# Nanobody substitutions against a Biomphalaria globin

The target was a globin from the freshwater snail Biomphalaria, possibly a single domain of a larger protein. The site was a mostly helical surface with an adjoining loop, where hydrophobic side chains lay among polar and charged ones.

Target sequence: MSLSDADKKALDASWKKLTAGADGKKNAGINLVLWMFANVPNMRAQFSKFNANQSDDALKGDAEFIKQVNVIVAALDGLLQSVNNPGQLQANLDKLAKSHVNLKIGLEFFGPLQQNIHSFIESALGVGAGSDEPKAWGNLIAAFNETLKKA

Starting nanobody (VHH, 123 residues): EVQLVESGGGLVQPGGSLRLSCAASGFSFQFYNMSWVRQAPGKGLEWVATITFYFGKTDYVDSVKGRFTISRDNAKKSLYLQMNSLRAEDTAVYYCAAARGPRSYYGLNFEYRGQGTLVTVSS

Every structure and binding outcome here came from computational prediction, and none was measured. Numbering is sequential along each chain and follows no antibody scheme. A script chose the substitutions, and each mutant was compared with the best design so far, called the parent.

In the starting model, the binder's CDR1 reached target Asp56 through Gln30 and target Leu34, Trp35 and Ala38 through Phe31. In CDR2, Phe53 and Tyr54 lay against the helical face around target Phe120 and Ala124. CDR3 ran alongside the target from Ser119 to Gly128.

## CDR2 and its flanking loops

The first mutant changed binder Tyr54 to Ala and was expected to hurt binding badly. The tyrosine had donated a hydrogen bond to the backbone of target Leu18 while resting against Leu18, Ala28, Asn31, Phe120 and Ala124. With alanine, no reliable binding arrangement emerged. A methyl group can neither span that surface nor make the hydrogen bond, which probably explained the loss.

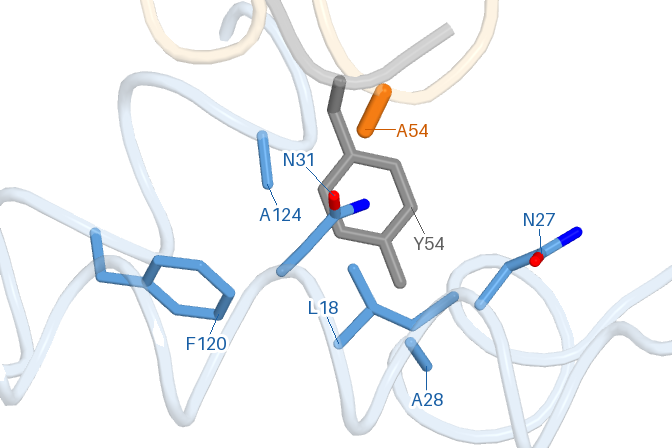
Binder Tyr54 to Ala, with the old side chain gray, the new one orange and target residues, including Leu18, Asn31 and Phe120, blue. In every panel, a dashed line is a polar contact in that particular model; the discussion ignores those that don't recur across predictions.

Combining Ser28 to Ala in CDR1 with Tyr54 to Thr was also expected to hurt a great deal. Binder Ser28 had only grazed target Ala38 and Asn39, and the mutant could not be placed with confidence. Threonine keeps a hydroxyl but has little of tyrosine's reach, so position 54 was the likelier cause, although the pair did not separate the effects.

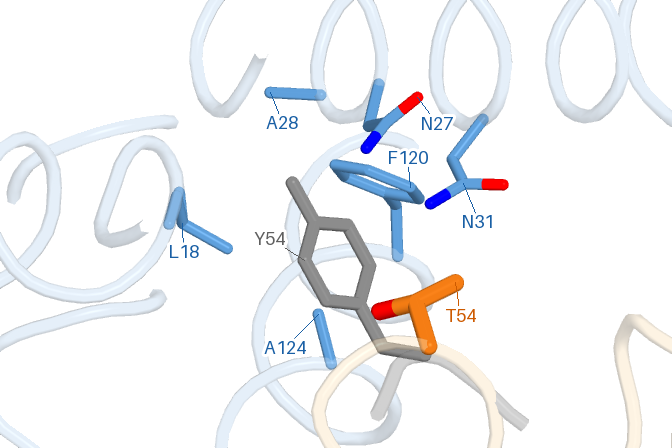
Binder Tyr54 to Thr beside target Leu18, Ala28, Asn31, Phe120 and Ala124.

Next came Ser28 to Arg with Arg100 to Gln in CDR3, a pair expected to hurt. Binder Arg100 had lain against target Ser119 and Ser123, and the new model was too uncertain to show what replaced those contacts. Shortening that side chain may have cost packing, or a bulky cation at position 28 may have fitted poorly at the rim.

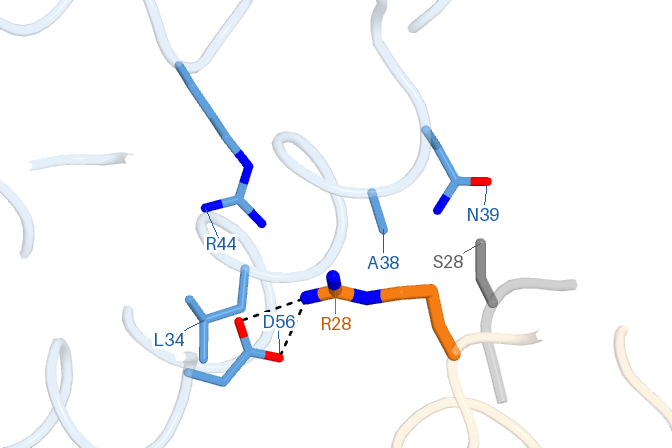
Binder Ser28 to Arg near target Ala38, Asn39, Arg44 and Asp56.

Changing both Phe53 to Trp and Tyr54 to Trp was expected to leave binding about the same. Binder Phe53 had touched target Phe120, Ser123 and Ala124. Trp53 gave up Phe120, added Asn31 and Trp35, and hydrogen bonded to the side chain and backbone of Ser123. Binder Trp54 kept the tyrosine's packing partners but lost its hydrogen bond, while neighboring Phe55 gained contact with target Lys17, Leu18 and Leu125. This face seemed to accept other large aromatics, but the added contacts brought no clear advantage, and the starting design remained the parent.

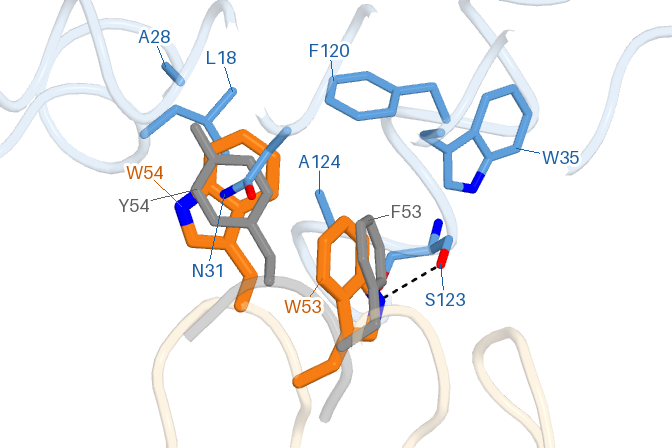
Binder Phe53 to Trp and Tyr54 to Trp among target Leu18, Asn31, Trp35, Phe120 and Ser123.

## The CDR1 and CDR3 contacts

Binding was expected to suffer from Phe31 to Asn together with Arg100 to Ser. Binder Phe31 had covered target Leu34, Trp35 and Ala38, with a backbone hydrogen bond to Ser123. No dependable pose was found for the mutant. Both replacements were small and polar, so lost packing was a plausible reason, though neither could be blamed alone.

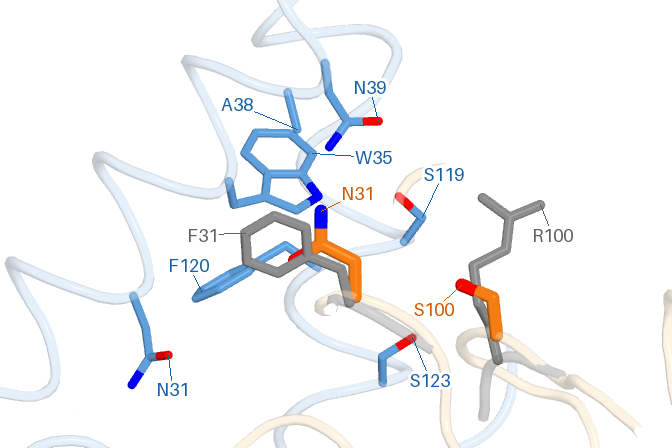
Binder Phe31 to Asn and Arg100 to Ser, overlaid on the parent's pose, with target Trp35, Ala38, Ser119 and Ser123.

The single CDR3 substitution Gly101 to Ser was expected to help greatly. Glycine had only skimmed target Glu122, Ser123, Gly126 and Val127. Serine settled against Val127, while binder Pro102 lost its contact with that residue. This small exchange hardly explained the size of the gain. Serine allows fewer backbone conformations than glycine and may have steadied the loop. The mutant became the parent.

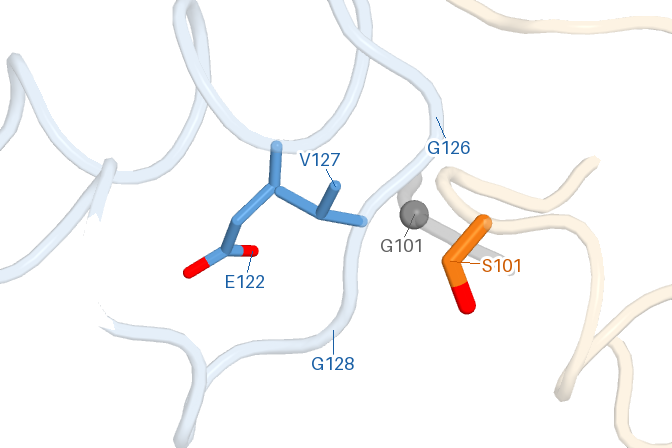
Binder Gly101 to Ser next to target Glu122, Gly126, Val127 and Gly128.

On that background, Gln30 to Val was expected to hurt severely. The binder's glutamine had hydrogen bonded to target Asp56, which valine scarcely reached. A short nonpolar side chain offers a carboxylate no hydrogen bond donor, suggesting that this edge of the site favored a longer, polar partner.

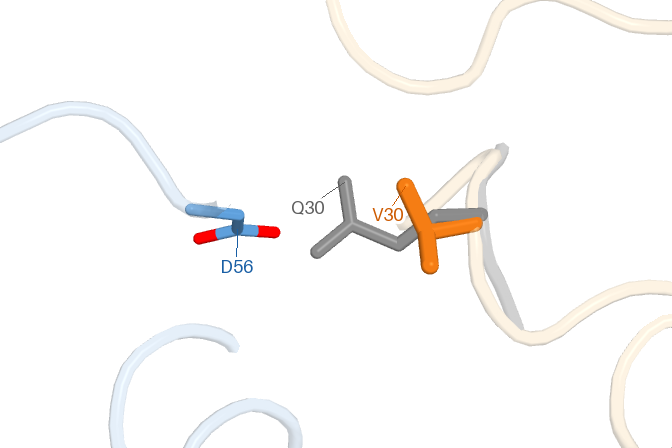
Binder Gln30 to Val opposite target Asp56.

A large setback was likewise expected from Gln30 to Tyr with Phe53 to Asn. The pair replaced both the amide that bonded to target Asp56 and the ring that met target Phe120, Ser123 and Ala124, and it yielded no trustworthy complex. Tyrosine may have held its donor in the wrong place, and asparagine probably covered the helix poorly. Either could have been responsible.

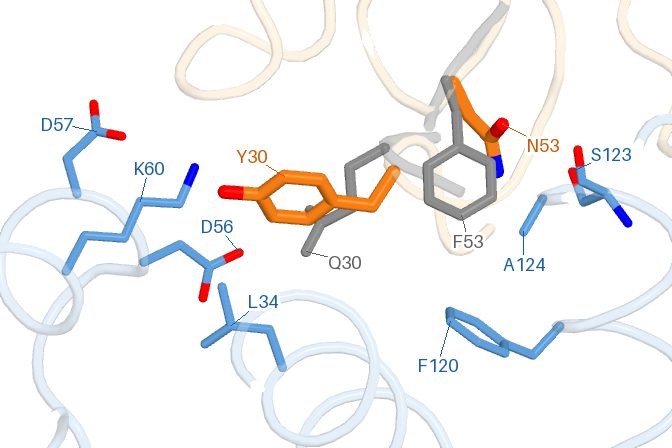
Binder Gln30 to Tyr and Phe53 to Asn, overlaid on the parent's pose, with target Asp56, Lys60, Phe120 and Ala124.

## The patch around target Leu34 and Trp35

Binder Phe31 to His, made alone, was expected to hurt substantially. In this parent, phenylalanine lay against target Leu34 and Trp35 and made a backbone hydrogen bond to Ser123. Histidine kept the packing but hydrogen bonded instead to the backbone of target Asn31 and Trp35. Burying a polar ring means stripping away its water, and the new bonds may not have repaid that cost.

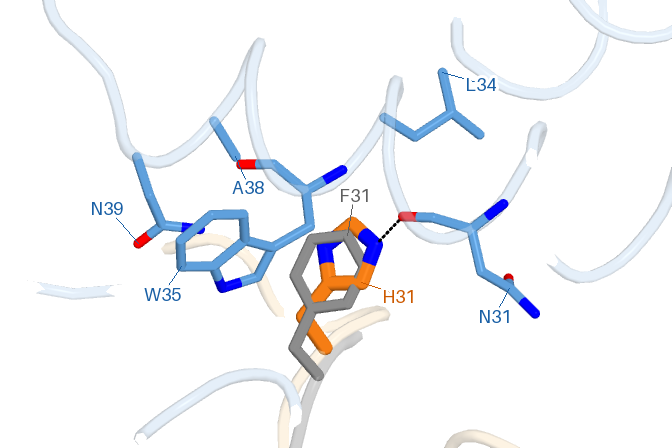
Binder Phe31 to His beside target Asn31, Leu34 and Trp35.

The mutant carrying Phe31 to Leu and Ser101 to Phe was expected to help, and it became the parent. Binder Leu31 still covered target Leu34 and Trp35, though without the backbone bond to Ser123. Binder Phe101 lay along target Ser119, Glu122 and Ser123, where serine had touched Val127.

Elsewhere, binder Gln30 switched its hydrogen bond from target Asp56 to Lys60. Binder Tyr54 and Phe55 gained contact with target Ala28 and Lys17, respectively, while binder Phe53 lost target Phe120 and binder Arg100 lost target Ser119. Leucine plausibly preserved the hydrophobic cover while the new ring broadened the contact with the helix, but the gain belonged to the pair.

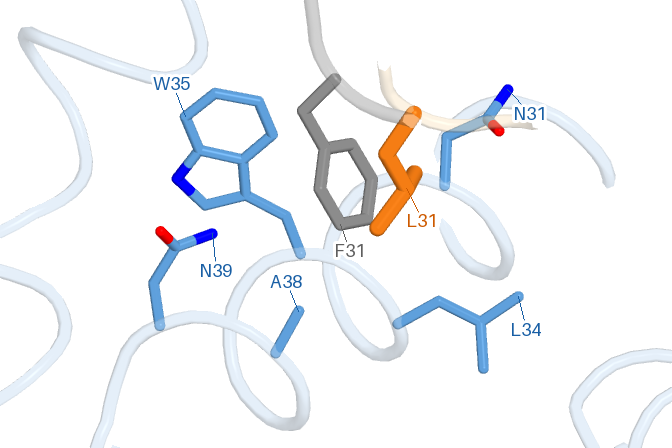
Binder Phe31 to Leu facing target Leu34, Trp35 and Ala38.

## Across the helical face

Phe55 to Ile in CDR2, paired with Arg100 to Trp, was expected to hurt badly. Binder Phe55 had rested on target Lys17, Leu18 and Leu125. By now, binder Arg100 lay against target Trp35, hydrogen bonded to Asn39 and made a backbone hydrogen bond to Ser123. The mutant's placement was unreliable. Tryptophan lacks arginine's flexible stem and charged tip, and isoleucine lacks a broad ring, so either might have spoiled the fit.

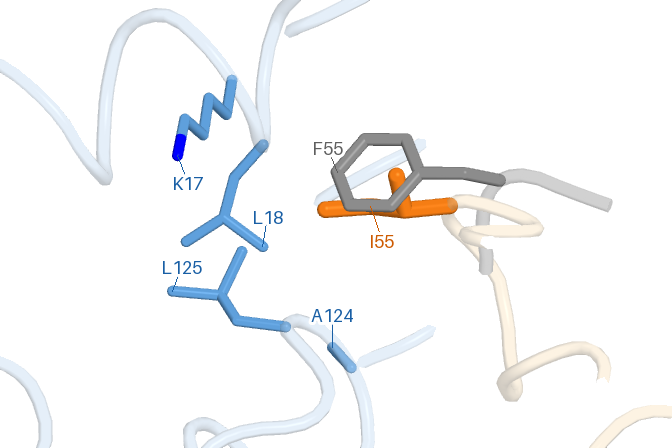
Binder Phe55 to Ile near target Lys17, Leu18, Ala124 and Leu125.

With Leu31 to Ile and Phe53 to Tyr, the expected harm was again large. The contacts did not explain it. Binder position 31 still met target Leu34 and Trp35, position 53 still met target Ser123 and Ala124, and binder Gln30 gained a hydrogen bond to target Asn31. A poorly accommodated tyrosine hydroxyl was one possibility.

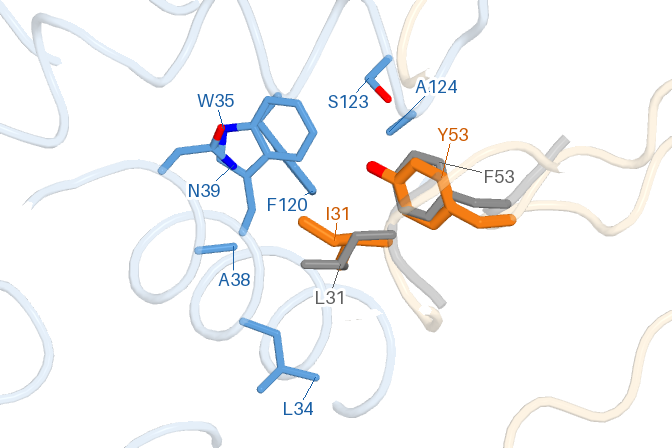
Binder Leu31 to Ile and Phe53 to Tyr with target Leu34, Trp35, Ser123 and Ala124.

Leu31 to Trp with Arg100 to Leu was expected to hurt greatly as well. Both original binder residues had touched target Trp35, and the mutant gave no convincing pose. Tryptophan may have been too bulky at position 31, while leucine at position 100 could not reproduce the side-chain hydrogen bond to target Asn39.

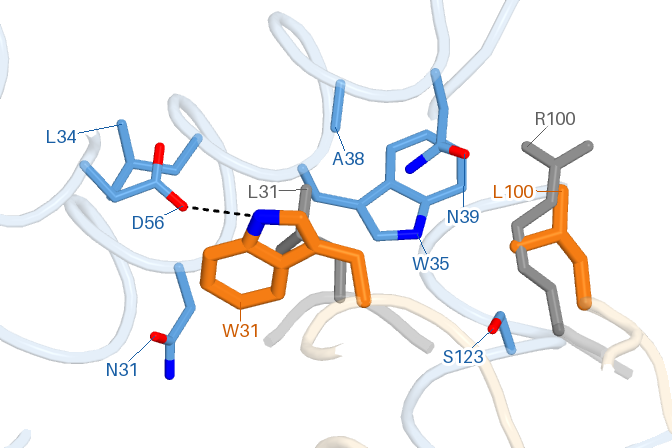
Binder Leu31 to Trp and Arg100 to Leu around target Leu34, Trp35, Asn39 and Ser123.

## CDR3 along the helix end and loop

Pairing Leu31 to Ile with Pro102 to Lys was expected to help, and both were carried forward. Binder Ile31 retained target Leu34 and Trp35. Binder Lys102 kept proline's contact with target Gly126 and added a hydrogen bond to its backbone. Binder Ser28 and Gln30 gained hydrogen bonds to target Asp56 and Asn31, respectively, and binder Phe53 reached target Trp35, although a salt bridge between framework Lys77 and target Asp57 disappeared.

Unlike proline, lysine can donate hydrogen bonds, which may have suited the exposed backbone of the target loop. Neither substitution was tested alone, but Ile31 was evidently tolerated here, making Tyr53 the stronger suspect in the earlier pairing.

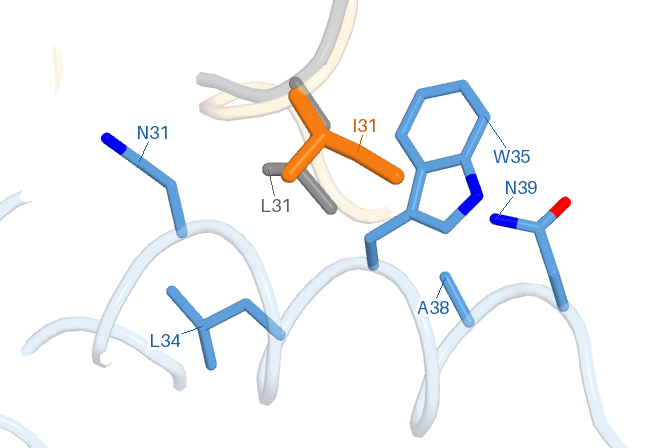
Binder Leu31 to Ile beside target Asn31, Leu34 and Trp35.

Returning Phe101 to Ser was expected to hurt severely, so the parent was kept. The binder's ring had bridged target Trp35, Ser119, Glu122 and Ser123, whereas serine held no consistent contact. Binder Phe53 also lost target Trp35, and binder Arg103 lost its salt bridge to target Glu122. This single substitution isolated the value of Phe101 in this background. Serine had outperformed glycine earlier, but the ring apparently did more, filling space between the helices and supporting its neighbors.

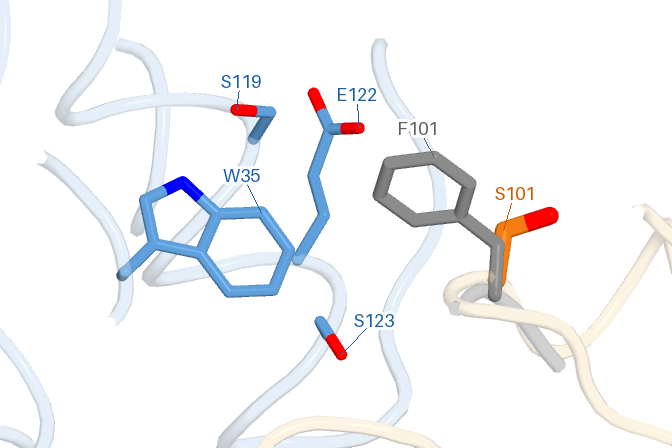
Binder Phe101 to Ser with target Trp35, Ser119, Glu122 and Ser123.

## The whole interface

The best design overall differed from the start by Phe31 to Ile, Gly101 to Phe and Pro102 to Lys. It was expected to bind far better than the starting nanobody, and its interface was predicted with confidence.

Final sequence: EVQLVESGGGLVQPGGSLRLSCAASGFSFQIYNMSWVRQAPGKGLEWVATITFYFGKTDYVDSVKGRFTISRDNAKKSLYLQMNSLRAEDTAVYYCAAARFKRSYYGLNFEYRGQGTLVTVSS

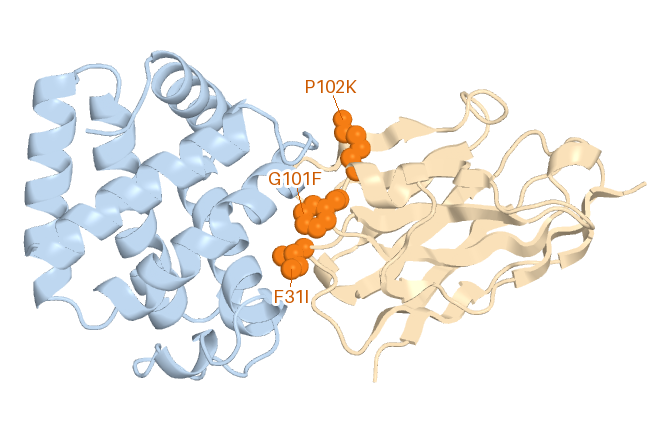
The whole final complex, with the target pale blue, the binder pale orange and the side chains that differ from the start as orange spheres.

For this globin, the predictions favored a hydrophobic center built from all three binder loops. Position 54 called for a large aromatic near target Leu18 and Phe120, flanked by Phe53 and Phe55, with tryptophans at 53 and 54 together a roughly neutral alternative. Position 31 suited a nonpolar side chain against target Leu34 and Trp35, with leucine or isoleucine in the best designs. Position 101 did best with phenylalanine between target Trp35 and the helix carrying Glu122.

Around that center, the predictions favored polar binder residues: Gln30 toward target Asn31 and Lys60, Ser28 toward Asp56, Arg100 toward Asn39, Lys102 toward Gly126 and Arg103 toward Glu122. Of these, only Gln30 was tested by a single substitution.

The clearest things to avoid, according to the models, were a small residue at 54 or 101, histidine at 31 and valine at 30. Paired substitutions gave less direct warnings against replacing Arg100 or Phe55, placing asparagine or tyrosine at 53, and placing asparagine or tryptophan at 31.